The target is a cold-shock DNA-binding domain protein from the Terrabacteria group.

Target sequence: MGRQNGTIKWYNFNKGYGFITREDETEIFVSYRSIEGNGYADLREGQKVSFDVETGQKGLEAVRVRVLD

Starting antibody Fv, numbered sequentially along each chain: VH: QVQLVQSGAEVKKPGASVKVSCKASGYTITDYSISWVRQAPGQGIEWMGWIGPEYGLTNYAQKVQGRVTMTTDRSTSTAYMDLRSLRSDDTAVYYCARNDYYESSRGSYPRSMDVWGQGTTVTVSS VL: DVVMTQSPLSLPVTLGQPASISCRSSQSLVSRYGDTYLNWFQQRPGQSPRRLIYKVSNRASGVPDRFSGSGSGTDFTLKISRVEAEDVGFYYCMQTLQFPFTFGGGTKVEIK

Predicted structure:
Amino acid sequence: MGRQNGTIKWYNFNKGYGFITREDETEIFVSYRSIEGNGYADLREGQKVSFDVETGQKGLEAVRVRVLD
Amino acid sequence: QVQLVQSGAEVKKPGASVKVSCKASGYTITDYSISWVRQAPGQGIEWMGWIGPEYGLTNYAQKVQGRVTMTTDRSTSTAYMDLRSLRSDDTAVYYCARNDYYESSRGSYPRSMDVWGQGTTVTVSS
Amino acid sequence: DVVMTQSPLSLPVTLGQPASISCRSSQSLVSRYGDTYLNWFQQRPGQSPRRLIYKVSNRASGVPDRFSGSGSGTDFTLKISRVEAEDVGFYYCMQTLQFPFTFGGGTKVEIK
């Protein structure tokens, strides 16, 4: 419904994607394409983020991901 | 030893397409992303785009957005750059380069392009 | 896009003397985690570029220790402590903090 908060579970720069652990402890896919701005090196394990959820080709995915802190 | 070997020179007319290949050896192509760059005669280096090793993830420079497609074929360990609707200002040497990284206890960290192909000259002329 | 500006465009040097190349970025190249994603490449005449320096000051494998990088934030320098004949060619800085990756315009090093 609105924006959600979560924590990067892992992110692999070579693959360009990773997963976020949401506040309800479910996991959601994130790719570099979904990071706000053009950041290449902005996501790492343990980083807090905010995001929206959309349905993509592989199921639910995080979009408009913004790094918090 | 890690190598990137590119396809040979091409001469094209405006409006045609070119597909440059970049064969990787000495490493597993799905372990690293690849950038494509070009260098027009007497000019500096221009980044064209990046392709991740999985899921078709790509990022293209705005100047070529809509005209370029980057792919990999895992079975042949080969990356491809397909540039369409060629113009005379696409004349350049095209390079593929592997994007390096390292891992530590704190995560995976990118470096920069560590291995470069030998270059492929593409000439677009009437 | 992050604009990378190099100076000088041309750098004639005497063999055995030092050389210094400047690179400035239009915005900070420091990530949220404190790393600075500024790189240097060498392109000898007729060759592909090769990596010299990554993350400001880390020499790539096989690069002689006469090459050093320094700087912070938006201002960076590549130094060659004593220029040798094999150092002739073009030098480029490049940022990899964000897409699109962008290069400086290049600096031609030549022996006078």

All structures and binding effects here are model predictions, and experiments might show something different.

The VH p.Tyr55Ile/p.Leu57Arg variant is thought to leave the binder less able to bind the target. In the parent sequence, these CDR-H2 residues cover a broad patch: VH Tyr55 rests against target Tyr17 and Lys58, and VH Leu57 against target Gly16, Tyr17, Ser31, Tyr32 and Arg33. The variant has no reliable pose, but losing a ring and placing a positive charge near target Arg33 are both plausible costs.

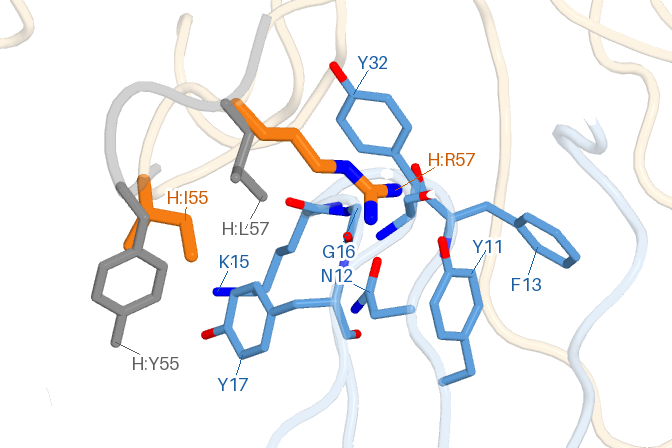
VH p.Tyr55Ile/p.Leu57Arg overlaid on the parent's pose near target Lys15, Tyr17 and Tyr32, with old side chains gray, new ones orange and target residues blue. In every panel, a dashed line is a polar contact in that particular model; the text goes by what most predictions agree on, which may be fewer bonds.

When VH p.Ser33Lys/p.Tyr101Leu is applied, predicted binding weakens sharply. VH Ser33 in CDR-H1 only grazes target Asn14 and Tyr40, while VH Tyr101 in CDR-H3 lies against target Asn14. No dependable pose emerges. A long, charged lysine may not fit where serine does, though the lost ring could also matter.

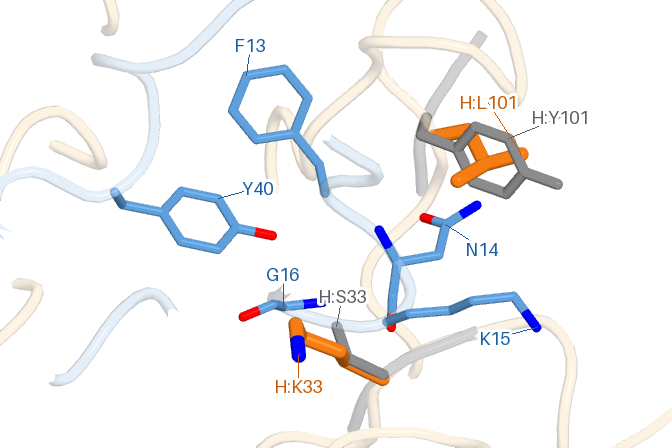
VH p.Ser33Lys/p.Tyr101Leu overlaid on the parent's pose near target Phe13, Asn14 and Tyr40.

In terms of binding, VH p.Pro110Ser/VL p.Phe101Tyr presumably puts the binder on par with the parent sequence, which is retained. Serine gives up the proline's packing on target Phe13 and Tyr40, and the VL ring in CDR-L3 switches from target Tyr40 to Phe13. VH Arg111 also reaches target Phe13 and hydrogen-bonds to the target's Ala41 backbone, which may offset the losses.

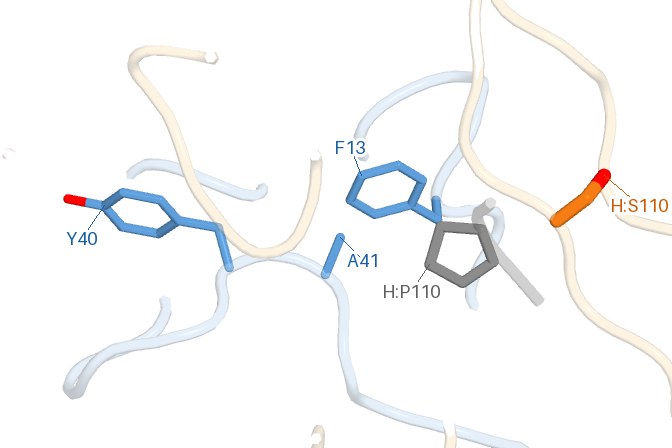
VH p.Pro110Ser with target Phe13, Tyr40 and Ala41.

The predicted annotation for VH p.Leu57Tyr/VL p.Phe101Met is strongly affinity-reducing. The variant cannot be placed with confidence. Tyrosine may be too bulky for the leucine's niche between target Tyr17 and Tyr32, and flexible methionine may poorly replace a flat ring against target Tyr40.

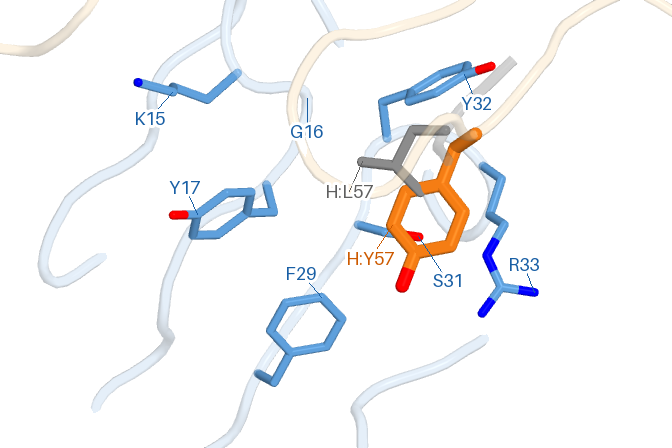
VH p.Leu57Tyr with target Tyr17, Ser31, Tyr32 and Arg33.

The VH p.Trp50Ser/p.Asn59His variant is expected to bind less well. In CDR-H2, VH Trp50 packs against target Tyr32 and Tyr40, and VH Asn59 both touches and hydrogen-bonds to that same Tyr32. The new pose is uncertain, but shrinking tryptophan to serine probably leaves these target rings poorly covered.

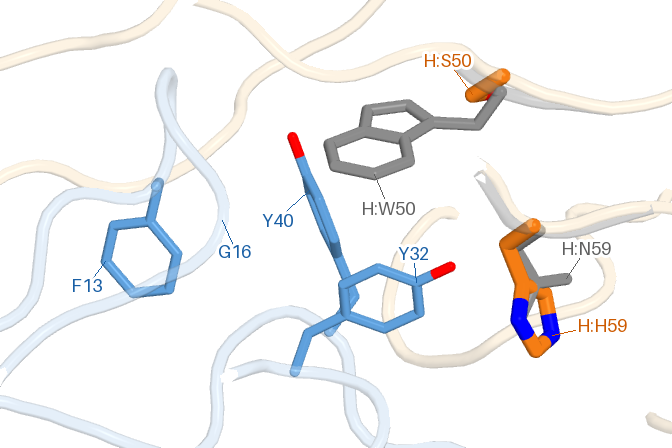
VH p.Trp50Ser/p.Asn59His overlaid on the parent's pose near target Tyr32 and Tyr40.

With VH p.Ser33Gln/p.Ser108Met/VL p.Tyr37Asn, modelled contact with the target weakens greatly, and no pose is trustworthy. The two serines skim the target, VH Ser33 at Asn14 and Tyr40 and VH Ser108 at Phe13, while VL Tyr37 sits against target Ala41. Both variants that enlarge VH Ser33 fare badly, hinting at limited room, although neither changes it alone.

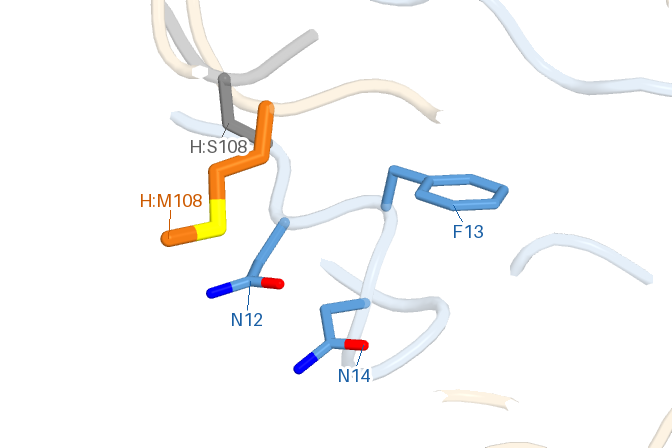
VH p.Ser108Met with target Asn12, Phe13 and Asn14.

For binding, VH p.Thr58Trp/VL p.Phe99Tyr presumably makes the binder superior to the parent sequence. VH Trp58 keeps the threonine's backbone hydrogen bond to target Tyr32, adds one to target Arg33, and packs against that arginine, a good partner for an aromatic ring. VL Tyr99 stays on target Tyr32 but loses the phenylalanine's packing on target Tyr40 and its backbone bonds to target Asn38. VH Trp50 and VL Phe101 also leave target Tyr40, the latter for Phe13. The tryptophan is the likelier source of the gain, though it is not isolated. This variant becomes the parent sequence.

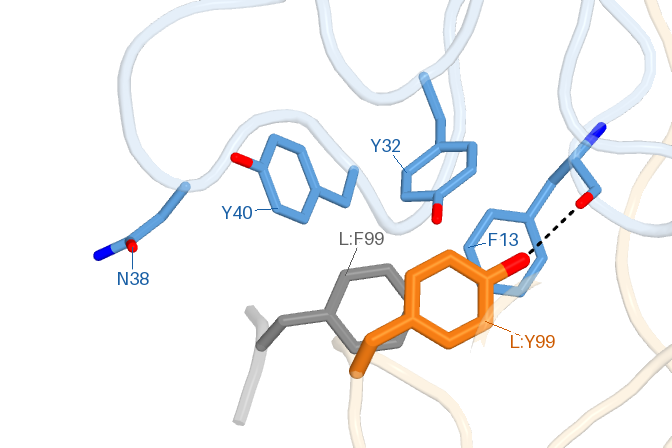
VL p.Phe99Tyr with target Phe13, Tyr32, Asn38 and Tyr40.

VH p.Pro110Met/VL p.Phe101Gly is predicted to be affinity-reducing. Both original residues now pack against target Phe13, and the variant has no convincing pose. The proline was replaced earlier without a net cost while VL position 101 stayed aromatic, so removing that ring is the more suspect change.

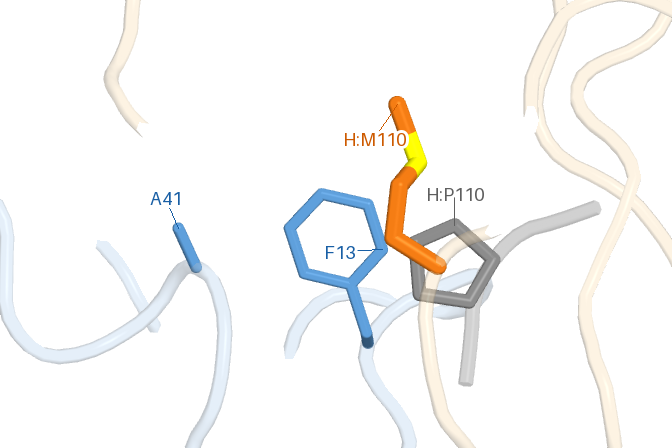
VH p.Pro110Met with target Phe13 and Ala41.

The VH p.Arg106Ser/VL p.Ser31Ala variant is thought to leave the binder far better able to bind. VH Arg106 in CDR-H3 forms a backbone-to-backbone hydrogen bond with target Glu45, whereas serine merely brushes target Arg44. VL Ala31 in CDR-L1 touches target Asp42 just as serine did. Elsewhere, CDR-H3 trades contacts along target Asn12 to Asn14, with VH Asp100, Tyr102 and Arg111 making new ones as VH Asn99, Tyr101 and Ser108 lose theirs. These exchanges do not clearly explain so large a gain, but removing a positive charge near target Arg44 may help. Both mutations join the parent sequence.

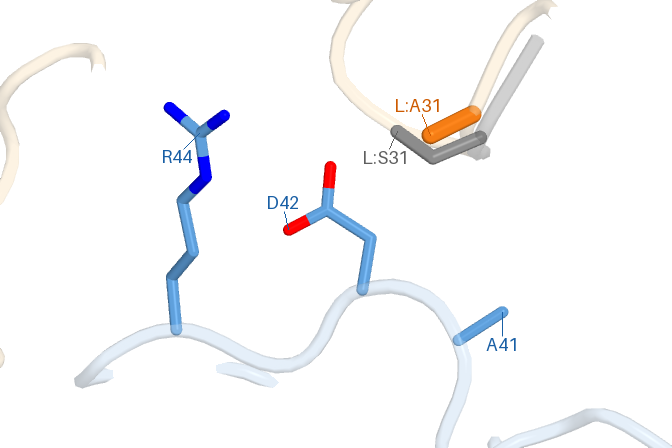
VL p.Ser31Ala with target Ala41, Asp42 and Arg44.

When VH p.Glu54Asp/p.Tyr102Phe is applied, predicted binding should persist about unchanged. The shorter acid in CDR-H2 still hydrogen-bonds to target Tyr17 and packs against it, so either carboxylate seems to serve. VH Phe102 loses the tyrosine's steady contact with target Asn12, while other CDR-H3 contacts come and go. The parent sequence stays.

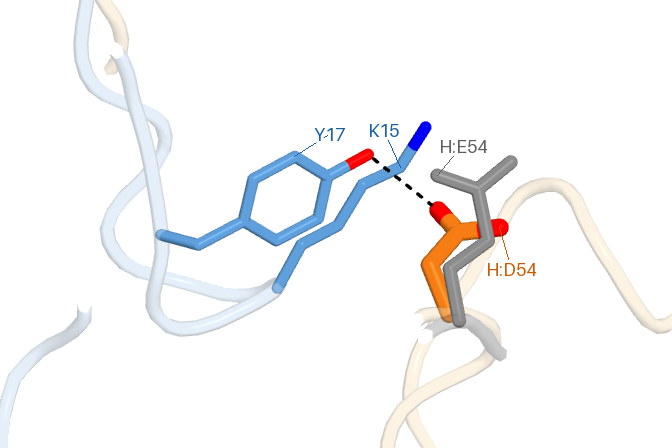
VH p.Glu54Asp with target Lys15 and Tyr17.

As a binding partner, VL p.Tyr33Lys/p.Tyr37Lys is presumably far inferior to the parent sequence. In CDR-L1, VL Tyr33 lies against target Asp42 and Arg44 and hydrogen-bonds to target Gln47, while VL Tyr37 is now only lightly engaged. With no reliable pose, the likely explanation is lost ring packing together with two positive charges near target Arg44.

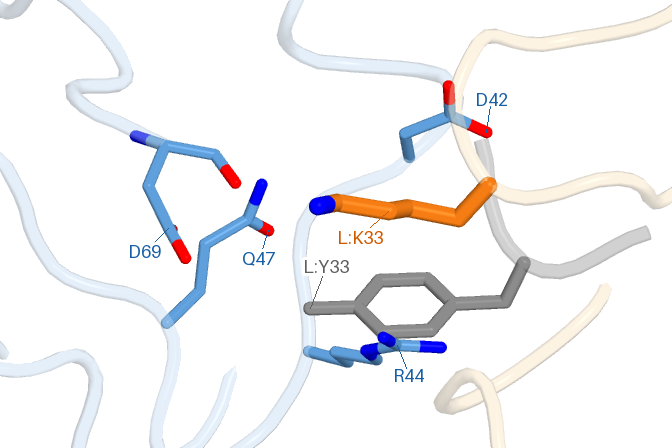
VL p.Tyr33Lys with target Asp42, Arg44 and Gln47.

The computed annotation for VH p.Glu54Gln/p.Asp100Pro/VL p.Tyr33His is strongly affinity-reducing. Neutral VH Gln54 loses the hydrogen bond to target Tyr17 and hardly reaches it. VL His33 preserves packing on target Asp42 and Arg44 but not the bond to target Gln47. VH Pro100 keeps the backbone bond to target Asn14. The two lost side-chain bonds may account for the drop, although proline could also constrain CDR-H3 unfavorably.

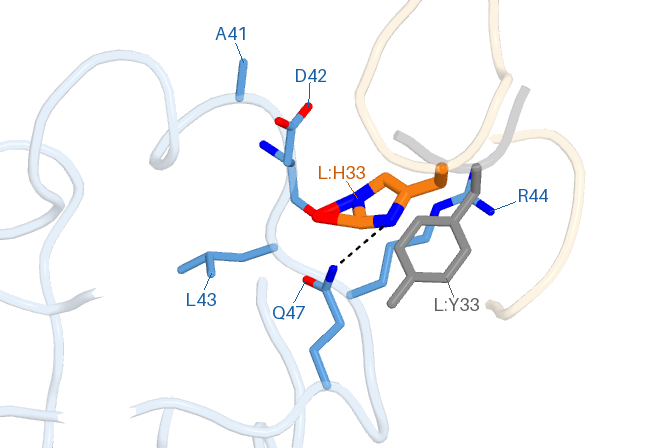
VL p.Tyr33His with target Asp42, Arg44 and Gln47.

The VH p.Pro53Ile/p.Tyr55Leu/p.Tyr102Leu variant is expected to be much less able to bind, and its pose is unresolved. In the parent sequence, VH Pro53 contacts target Lys15, VH Tyr55 contacts target Tyr17, Phe29 and Lys58, and VH Tyr102 contacts target Asn12. Both aliphatic replacements of VH Tyr55 appear in poorer variants, suggesting that this aromatic patch prefers a ring, though other mutations accompany each.

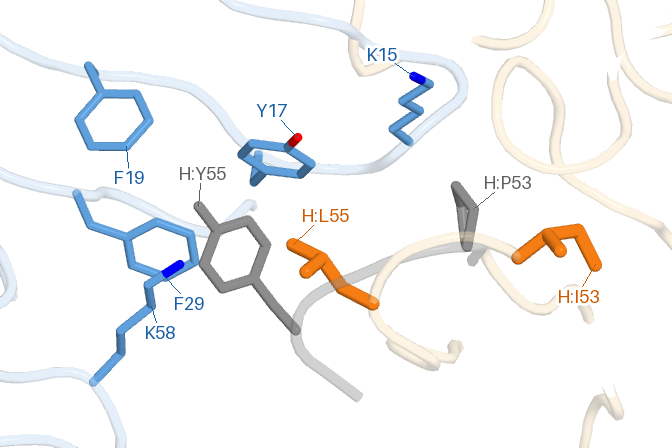
VH p.Pro53Ile/p.Tyr55Leu overlaid on the parent's pose near target Lys15, Tyr17, Phe29 and Lys58.

On applying VH p.Trp58Asp/p.Ser104Val, contact with the target is predicted to weaken. VH Asp58 keeps both backbone hydrogen bonds and exchanges packing on target Arg33 for a salt bridge. VH position 104 makes no steady contact as either residue, and VH Tyr102 slips off target Asn12. A salt bridge is not automatically an upgrade: charged groups are costly to strip of water, and the broad tryptophan ring may be worth more here.

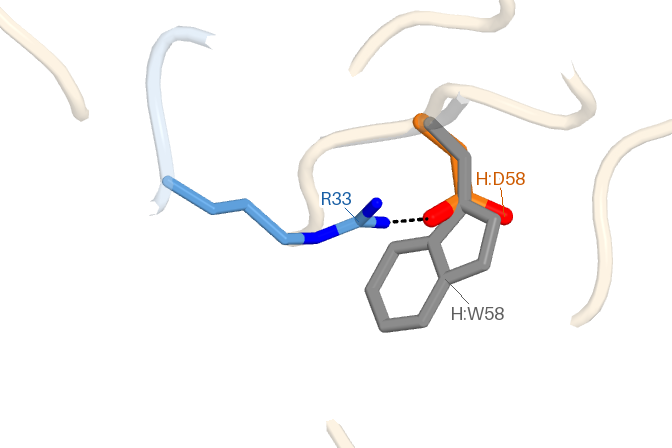
VH p.Trp58Asp with target Arg33.

In terms of binding, VH p.Tyr102Phe/p.Glu103Asp/VL p.Thr96Asp presumably improves on the parent sequence. VH Phe102 only grazes target Tyr11 and Asn12, VH position 103 still has no steady contact, and VL position 96 remains at the fringe of target Phe13. The one new interaction is a backbone hydrogen bond from VH Arg111 to target Asn14. Direct contacts explain little, so the benefit may come through loop shape or charge. All three mutations are kept.

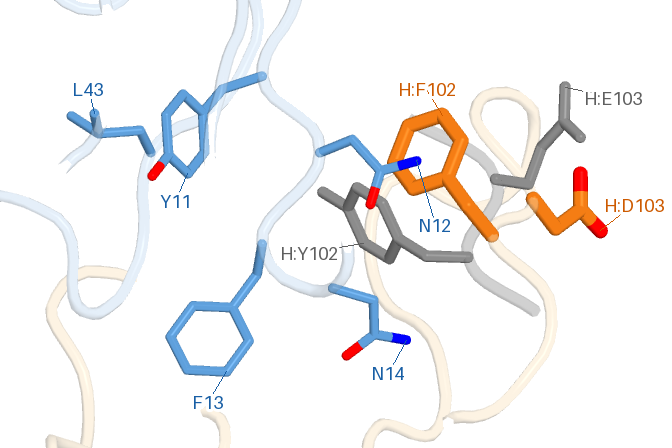
VH p.Tyr102Phe/p.Glu103Asp with target Tyr11, Asn12, Phe13 and Asn14.

This last variant is the best overall, with a confidently modelled interface and far better predicted binding than the start. It carries VH p.Thr58Trp/p.Tyr102Phe/p.Glu103Asp/p.Arg106Ser and VL p.Ser31Ala/p.Thr96Asp/p.Phe99Tyr.

Final sequence: VH: QVQLVQSGAEVKKPGASVKVSCKASGYTITDYSISWVRQAPGQGIEWMGWIGPEYGLWNYAQKVQGRVTMTTDRSTSTAYMDLRSLRSDDTAVYYCARNDYFDSSSGSYPRSMDVWGQGTTVTVSS VL: DVVMTQSPLSLPVTLGQPASISCRSSQSLVARYGDTYLNWFQQRPGQSPRRLIYKVSNRASGVPDRFSGSGSGTDFTLKISRVEAEDVGFYYCMQDLQYPFTFGGGTKVEIK

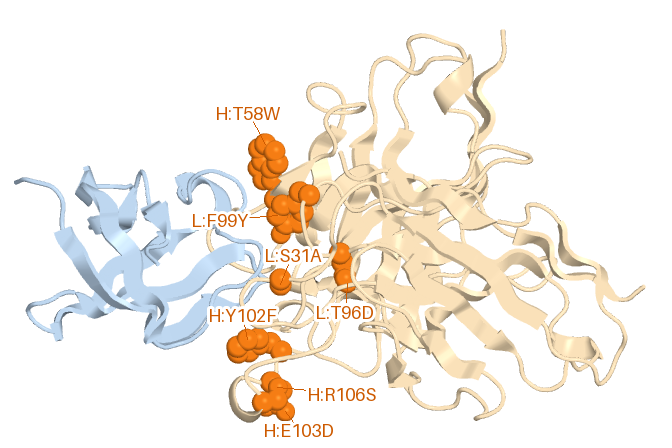
The whole final complex, with the target pale blue, the binder pale orange and side chains that differ from the start as orange spheres.

The predictions favor a binder that covers this target's exposed rings and anchors that packing with hydrogen bonds. Around target Lys15, Tyr17 and Phe29, they favor VH Pro53, an acid at VH 54, an aromatic at VH 55 and a compact hydrophobic residue at VH 57. Target Tyr32 and Arg33 are served by VH Trp50, a large ring at VH 58 and hydrogen-bonding VH Asn59. Target Phe13 suits aromatics at VL 99 and 101, with VL Tyr99 also reaching target Tyr32 and Tyr40 in the final model. Target Asn14 takes hydrogen bonds from small VH Ser33 and from CDR-H3. At target Asp42, Arg44 and Gln47, VL Tyr33 supplies a ring and a hydrogen bond, while VL Asp35 pairs with the arginine.

The predictions argue against positive charges near target Arg33 or Arg44, bulk at VH 33 or 57, a neutral amide at VH 54, and trading the central aromatics for small or aliphatic side chains. Because every variant combines mutations, these preferences for individual positions remain inferences.